Interviewer: The target is a BFD-like [2Fe-2S]-binding domain-containing protein from Planctomycetota, possibly just one domain of it, and the binder is an antibody Fv.

Target: MKPDDNLCLCFHVSRRKVEQFIRVEQPRRASELSQCFGAGTGCGWCRPFLQRLFDSSQPDSESLPEPERYQSDRQDYRQQQSGER

Starting design: VH: QVQLRESGPGLVKPSQTLSLTCTVSGDSVSSDDYFWNWIRQRPGRGLEWIGYILGNGTTYYNPSLRSRIAISLETAKNQLSLRLSSVSAADTAIYYCARMDFIDVGDEDSLLFDFWGQGTLVTVSS VL: DIQMTQSPSSLSASVGDRVTITCRASHNIGNELNWYQQKPGKAPKLLIYAASRLYSGVPSRFSGSGSRTDFTLTISSLQPEDFAAYYCQQHDTALITFGQGTRLEIK

Modelled complex:
Amino acid sequence: MKPDDNLCLCFHVSRRKVEQFIRVEQPRRASELSQCFGAGTGCGWCRPFLQRLFDSSQPDSESLPEPERYQSDRQDYRQQQSGER
Amino acid sequence: QVQLRESGPGLVKPSQTLSLTCTVSGDSVSSDDYFWNWIRQRPGRGLEWIGYILGNGTTYYNPSLRSRIAISLETAKNQLSLRLSSVSAADTAIYYCARMDFIDVGDEDSLLFDFWGQGTLVTVSS
Amino acid sequence: DIQMTQSPSSLSASVGDRVTITCRASHNIGNELNWYQQKPGKAPKLLIYAASRLYSGVPSRFSGSGSRTDFTLTISSLQPEDFAAYYCQQHDTALITFGQGTRLEIK
């Protein structure tokens, strides 16, 4: 996942925007990343990846999935959420 | 056609709370597609972003004002509101509400303020 | 936060002139920059988004260019209705910031 690729697909929040928010605003908890354009407040798929960036000492070097795989895995996640209800 | 209109008292005394309402027509404030914003312009100054709220109630505020701001939705009336506490003369401004939208055109994602209210002047004076 | 610095702060020009306004970001913001026009007593209106894309209904004499930190708004042939204030605005960070504005006045 490159900096301009969307990490939160619900609200079109790029990886770079999340990394900048962490650096500039210095949130105290990962849940405060929701203040970055609503990241993590939609379908919830991106929450583990938001947590990973939040916990990292170097968020920009974290290995995140490529956009095509990321989008595909999100679709499977959303289908599982609907089917389990 | 989407339209936004600010309303509220034009005069507020120092130390009181400024309260404004933005009424939206032609769209839903609870839509997942938009950010609903407050922006102000102090006399002779540029534009200052105050904060936004999403349709799901998620908010973010300008850190310089954060301790004094509350933005909320009233979905039944299709409105958003701004409360700014402990006002002073420095809070005298024209206050705008604005919709922030996504434009997704191929490889480009962009955010923009496409609809604004006309603005309402709030004067803080004793 | 990301500071947006516009130049010039004001300028005078004549109808038909070519006008250039610049905006500089304190950090690399890619192409996440918009331009707005504001007439006295009116709300701002969107002109340009994504640094260079013309918003619907905006005359083609307006154009935008630049990326990263340096951006330009150009009016190719100034019309009487173009005398206004102009603002750049970034949305690369959640803390949205505007340039201080440029007043374009009739000479």

How does it sit?

Designer: Every structure and outcome here is a computed prediction, with no laboratory measurement behind it. Numbering runs sequentially along each chain, not by an antibody scheme. Heavy-chain F35, Y52, M100 and L111 gather around the target's loop residue F37, while heavy-chain F102 lies against its F11 and H12. Light-chain E32 and D92 form salt bridges with a target helix carrying R16 and K17.

Interviewer: The opening round tries heavy-chain F35W, Y52S and L111W. What happens?

Designer: All three original residues contact target F37, and Y52 hydrogen-bonds to the target backbone there and at Q35. The variant is predicted to bind more weakly, with no reliable pose. Two tryptophans may crowd F37, and serine may fall short of the backbone.

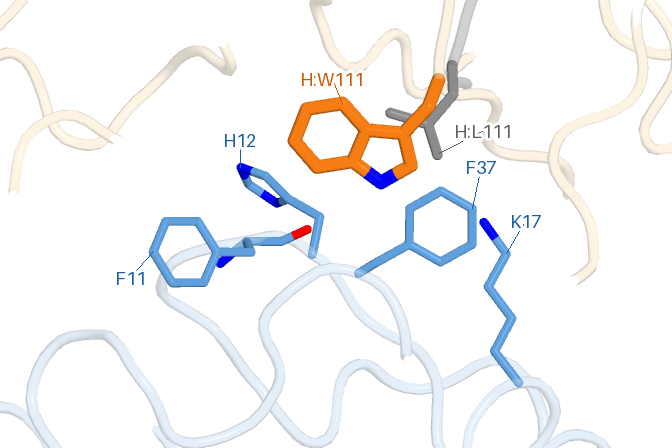
Heavy-chain L111W near target F11, H12, K17 and F37, with the old side chain gray, the new one orange and target residues blue. In every panel, a dashed line is a polar contact in that particular model; only those that persist from model to model count as bonds in the text.

Interviewer: What about heavy-chain D33Y and L111F with light-chain T93R?

Designer: D33 has no steady partner, L111 touches target F37, and T93 touches target Q20. This combination is predicted to bind more tightly and becomes the current lead. F111 reaches both F11 and F37 on the target, so aromatic packing plausibly helps, though no mutation is isolated. Y33 only grazes F11, and R93 stays against Q20.

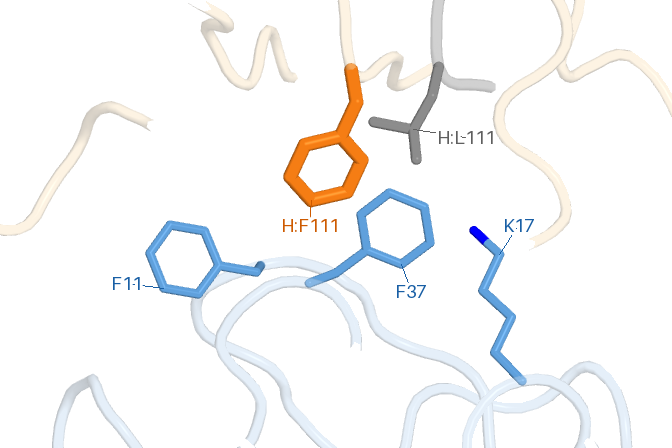
Heavy-chain L111F with target F11, K17 and F37.

Interviewer: And light-chain E32D with I96L?

Designer: E32 pairs with target K17, while I96 has no stable contact. Predicted binding is about the same, so neither is kept. The shorter acid preserves the salt bridge, and L96 reaches target F37 without evident benefit.

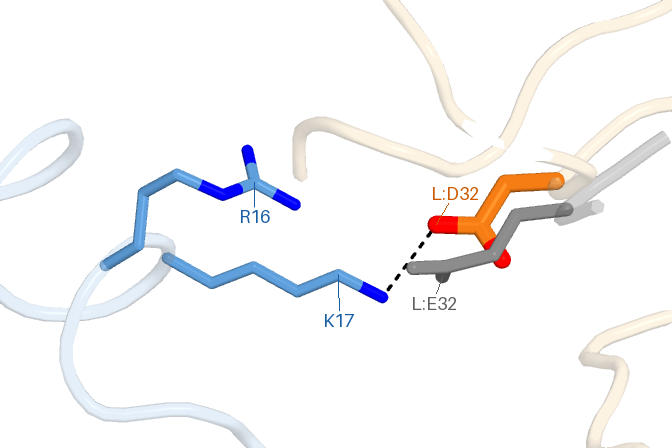
Light-chain E32D beside target R16 and K17.

Interviewer: How do heavy-chain F102T and light-chain D92N fare?

Designer: F102 rests on target F11 and H12, and D92 forms a salt bridge with target R16. Weaker binding is predicted. T102 keeps only H12, and neutral N92 hydrogen-bonds to target K17 and Q20 but gives up the salt bridge. Either loss could matter.

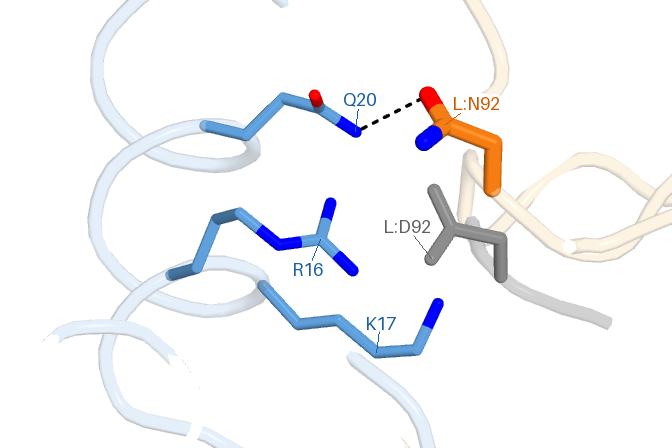
Light-chain D92N with target R16, K17 and Q20.

Interviewer: Suppose the heavy chain takes L54S and T58S?

Designer: L54 brushes target S34, G38 and T41, and T58 sits against S34 and Q35. The pair is predicted to bind far more weakly, and its placement is uncertain. Such modest contacts hardly explain that, though serines might leave CDR-H2 less well supported.

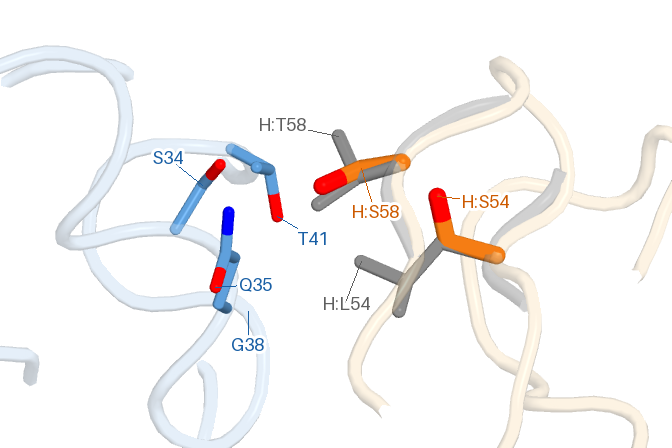
Heavy-chain T58S and L54S, laid onto the earlier design's pose, near target S34, Q35, G38 and T41.

Interviewer: Next come heavy-chain F102H and D109S with light-chain G30H.

Designer: F102 covers target F11 and H12, D109 hydrogen-bonds to H12, and G30 has no steady contact. The result is predicted to bind far more tightly, so all three enter the current lead. H102 still packs against F11 but adds hydrogen bonds to its backbone and to H12. S109 bonds to the H12 backbone, and H30 both packs against and bonds to target R16. Histidine probably suits these sites by combining a flat ring with polar nitrogens, but the credit is shared.

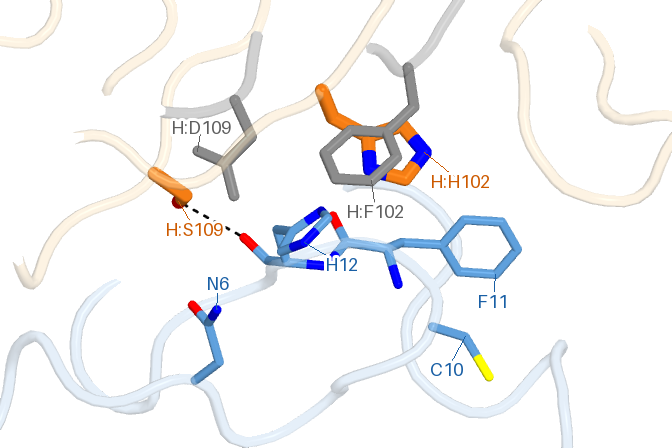
Heavy-chain F102H and D109S with target N6, C10, F11 and H12.

Interviewer: What follows from heavy-chain Y33G and H102N with light-chain A94P?

Designer: Y33 skims target C10, F11 and H12, H102 bonds to the latter two, and A94 touches target F21. This version is predicted to bind more weakly. G33 stays peripheral, and P94 extends to target Q35 and F37. N102 merely packs against H12, so its lost hydrogen bonds are a likely cost.

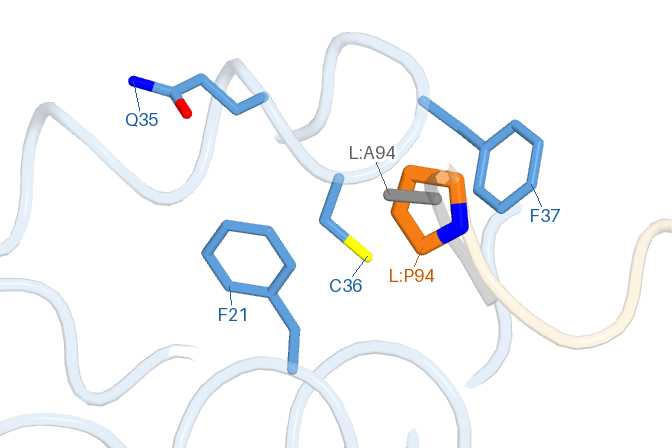
Light-chain A94P with target F21, Q35, C36 and F37.

Interviewer: And just heavy-chain H102N with light-chain A94P?

Designer: Again H102 starts out bonded to target F11 and H12, and A94 against F21. Now far weaker binding is predicted. P94 also reaches target C36, while N102 again loses the bonds. The contacts don't explain why keeping heavy-chain Y33 deepens the drop.

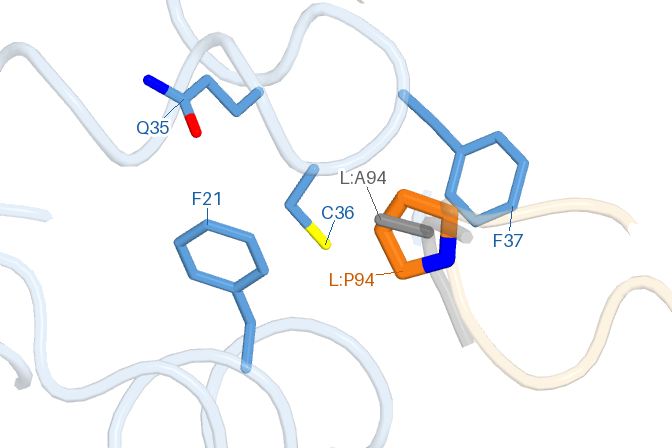
Light-chain A94P amid target F21, Q35, C36 and F37.

Interviewer: What do heavy-chain Y33R, F35Y and E108D do?

Designer: Y33 is marginal, F35 packs against target F11 and F37, and E108 sits near the like-charged target D4. Together they are predicted to bind more weakly. R33 stays marginal, Y35 adds a bond to the F37 backbone, and D108 loses contact. Heavy-chain H102 and S109 lose backbone hydrogen bonds, which may outweigh any gain.

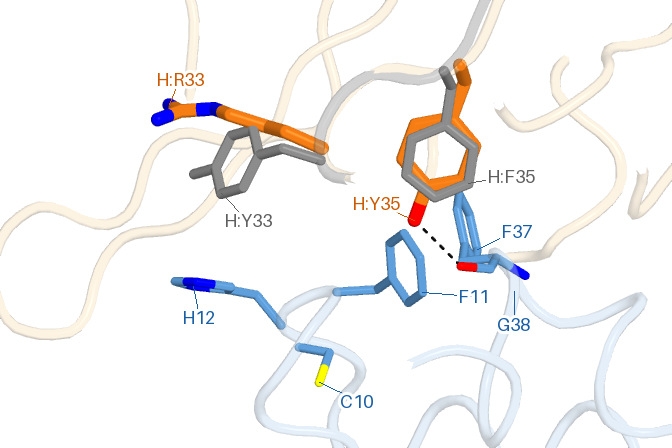
Heavy-chain F35Y and Y33R near target C10, F11, H12, F37 and G38.

Interviewer: How about heavy-chain F35L with light-chain R93K?

Designer: F35 contacts target F11 and F37, and R93 now lies against target V24. The prediction is for weaker binding. L35 keeps both partners, K93 shifts to target Q20, and heavy-chain N56 and T58 let go of target T41. Perhaps the smaller leucine lets neighbouring loops slip.

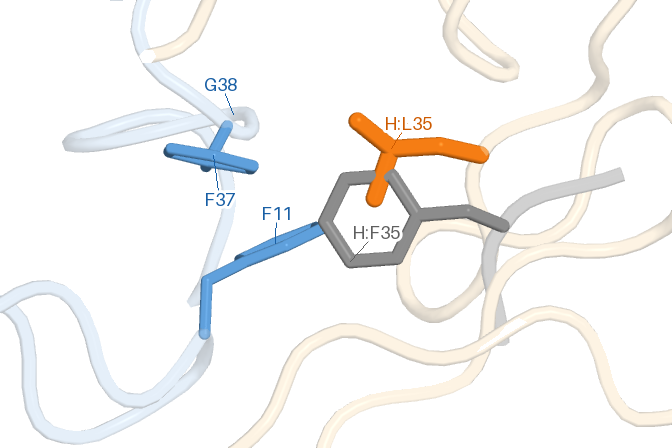
Heavy-chain F35L with target F11, F37 and G38.

Interviewer: And heavy-chain F35L with Y52T and F111D?

Designer: F35 and F111 pack against target F37, also touching F11 and K17 respectively, while Y52 bonds to the F37 backbone. This design is predicted to bind far more weakly and finds no dependable pose. F35L keeps a pose in the previous round, so suspicion falls on shortening Y52 or putting a charge against a hydrophobic ring.

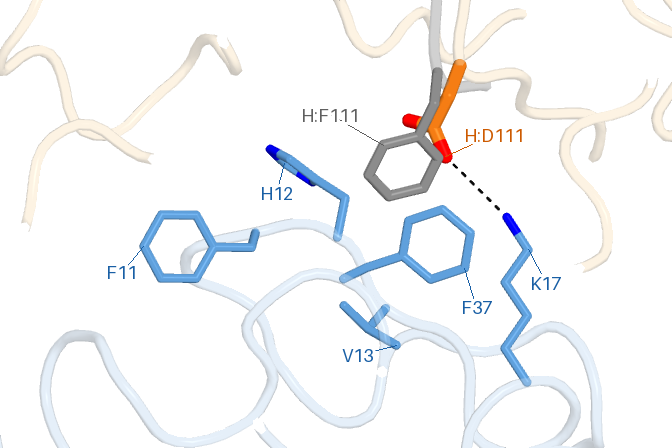
Heavy-chain F111D near target F11, H12, V13, K17 and F37.

Interviewer: What if heavy-chain Y33D and H102F accompany light-chain A94G?

Designer: Y33 grazes the target loop where H102 bonds to F11 and H12, and A94 touches target F21. Much weaker binding is expected, with no trustworthy pose. Phenylalanine lacks histidine's side-chain hydrogen bonds, but the starting design holds a pose with both reverted residues, so glycine's flexibility may contribute.

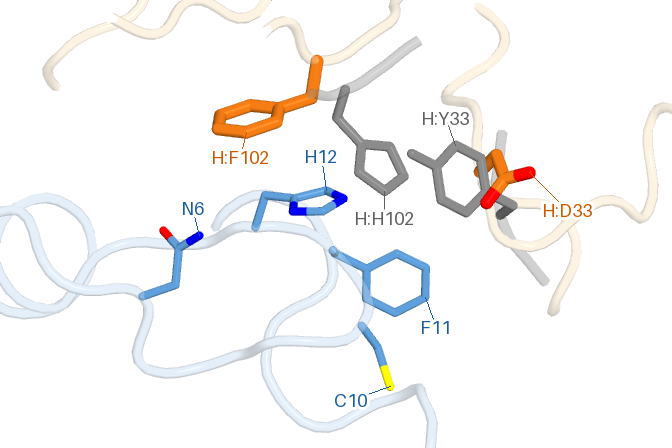
Heavy-chain H102F and Y33D near target N6, C10, F11 and H12.

Interviewer: Take heavy-chain F111L with light-chain H30N and D92E.

Designer: F111 touches target K17 and F37, H30 holds target R16, and D92 engages R16, K17 and Q20. These mutations give a design predicted to bind far more weakly. L111 keeps only F37, and N30 scarcely reaches R16. E92 retains the salt bridge but loses backbone hydrogen bonds, suggesting that shape matters alongside charge.

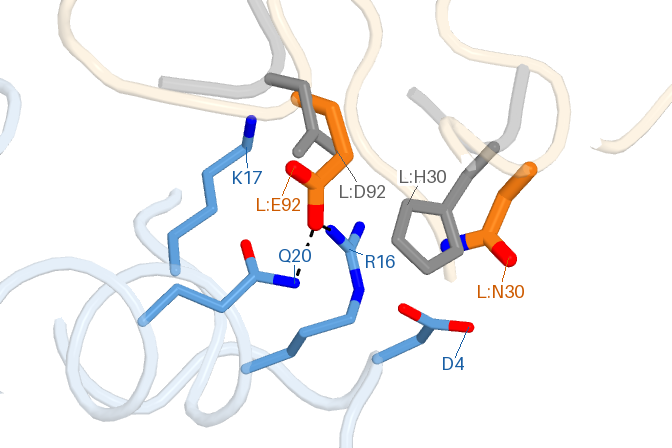
Light-chain D92E and H30N with target D4, R16, K17 and Q20.

Interviewer: Where do heavy-chain N56Q and Y60P with light-chain H30Y lead?

Designer: N56 hydrogen-bonds to target T41, Y60 rests on target Q35, and H30 bonds to target R16. Predicted binding is far weaker. Q56 loses steady contact, P60 still touches Q35, and Y30 packs against R16 without bonding. The longer side chains probably misplace their polar groups, and proline may strain the backbone.

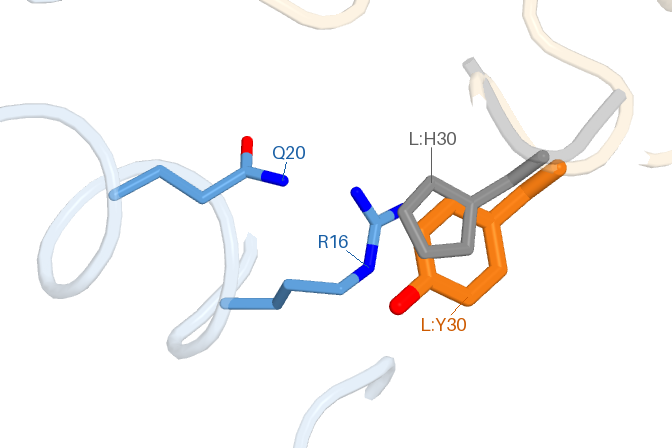
Light-chain H30Y beside target R16 and Q20.

Interviewer: And heavy-chain Y33G, M100F and D107S?

Designer: M100 packs against target F37, while Y33 skims the target's F11 loop and D107 its D4. The variant is predicted to bind more weakly. G33 remains marginal and S107 bonds to target D5, but F100 hardly meets F37, and heavy-chain H102 loses F11. A rigid ring may fit less well than flexible methionine.

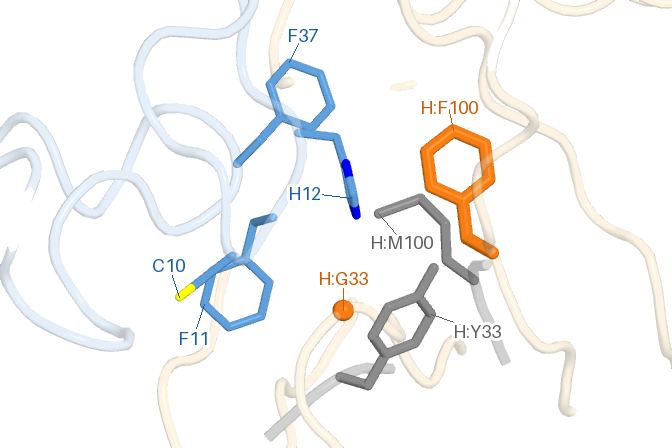
Heavy-chain Y33G and M100F with target C10, F11, H12 and F37.

Interviewer: What about heavy-chain Y33R and N56H with light-chain A94R?

Designer: Y33 brushes target C10, F11 and H12, N56 bonds to target T41 and its backbone, and A94 touches target F21. This set is predicted to bind much more weakly. R94 gains a salt bridge with target E25, but R33 has no steady partner, H56 misses the T41 backbone, and heavy-chain H102 loses its hydrogen bonds. The added bulk may displace the interface.

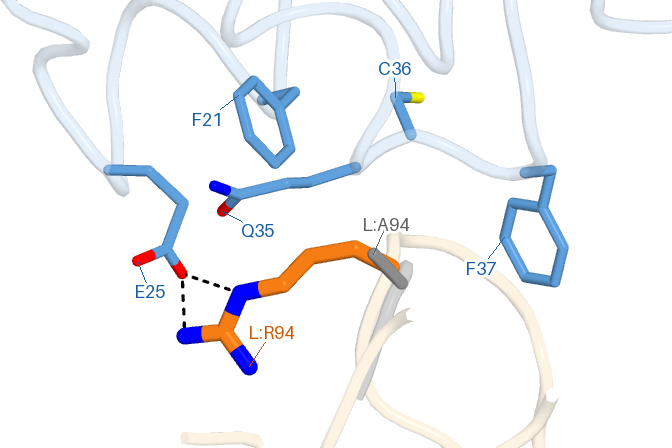
Light-chain A94R near target F21, E25, Q35, C36 and F37.

Interviewer: And light-chain E32D with A94P?

Designer: E32 pairs with target R16 and K17, and A94 touches target F21. This pair is predicted to bind more tightly and joins the current lead. D32 keeps both salt bridges, while P94 nestles against target F21, Q35, C36 and F37. Proline's packing is the likelier contributor, although it is never tested alone. Its earlier setbacks both include heavy-chain H102N, which probably masks a benefit.

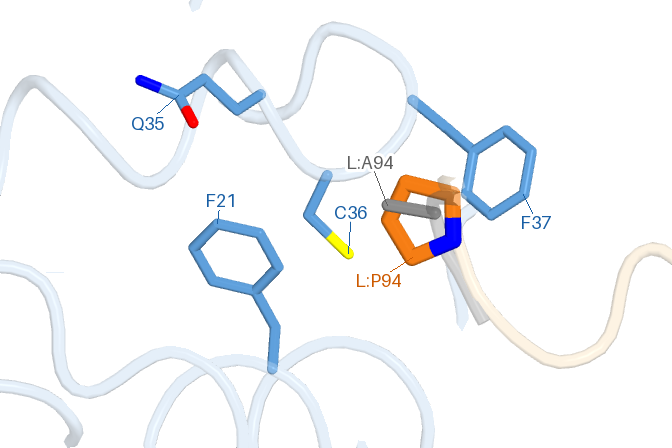
Light-chain A94P against target F21, Q35, C36 and F37.

Interviewer: Which design comes out best overall?

Designer: That one, carrying heavy-chain D33Y, F102H, D109S and L111F with light-chain G30H, E32D, T93R and A94P. It is predicted to bind far more tightly than the start, with a confidently modelled interface.

Final design: VH: QVQLRESGPGLVKPSQTLSLTCTVSGDSVSSDYYFWNWIRQRPGRGLEWIGYILGNGTTYYNPSLRSRIAISLETAKNQLSLRLSSVSAADTAIYYCARMDHIDVGDESSFLFDFWGQGTLVTVSS VL: DIQMTQSPSSLSASVGDRVTITCRASHNIHNDLNWYQQKPGKAPKLLIYAASRLYSGVPSRFSGSGSRTDFTLTISSLQPEDFAAYYCQQHDRPLITFGQGTRLEIK

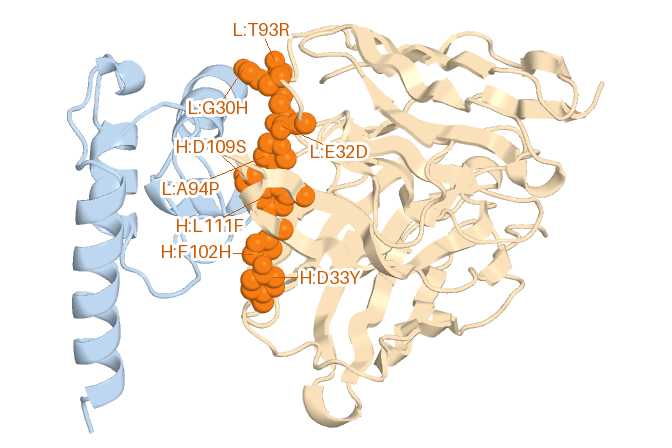
The whole final complex, with the target pale blue, the binder pale orange and side chains that differ from the start as orange spheres.

Interviewer: So what does this target want from a binder?

Designer: The predictions favor a close hydrophobic fit around target F37, from heavy-chain F35, M100 and F111 and light-chain P94, with heavy-chain Y52 bonding to its backbone. Target F11 and H12 suit a ring that can hydrogen-bond, heavy-chain H102, beside a small polar S109. The target's basic R16 and K17 suit acids at light-chain 32 and 92, with histidine at 30 against R16. Target T41 pairs with the short amide of heavy-chain N56.

Since mutations come in groups, the cautions are inferences. The predictions disfavor tryptophans or charge around F37, shrinking heavy-chain Y52 or the L54 and T58 pair, and replacing either introduced histidine. They also disfavor gaining a new contact at the expense of the hydrogen bonds to target F11 and H12.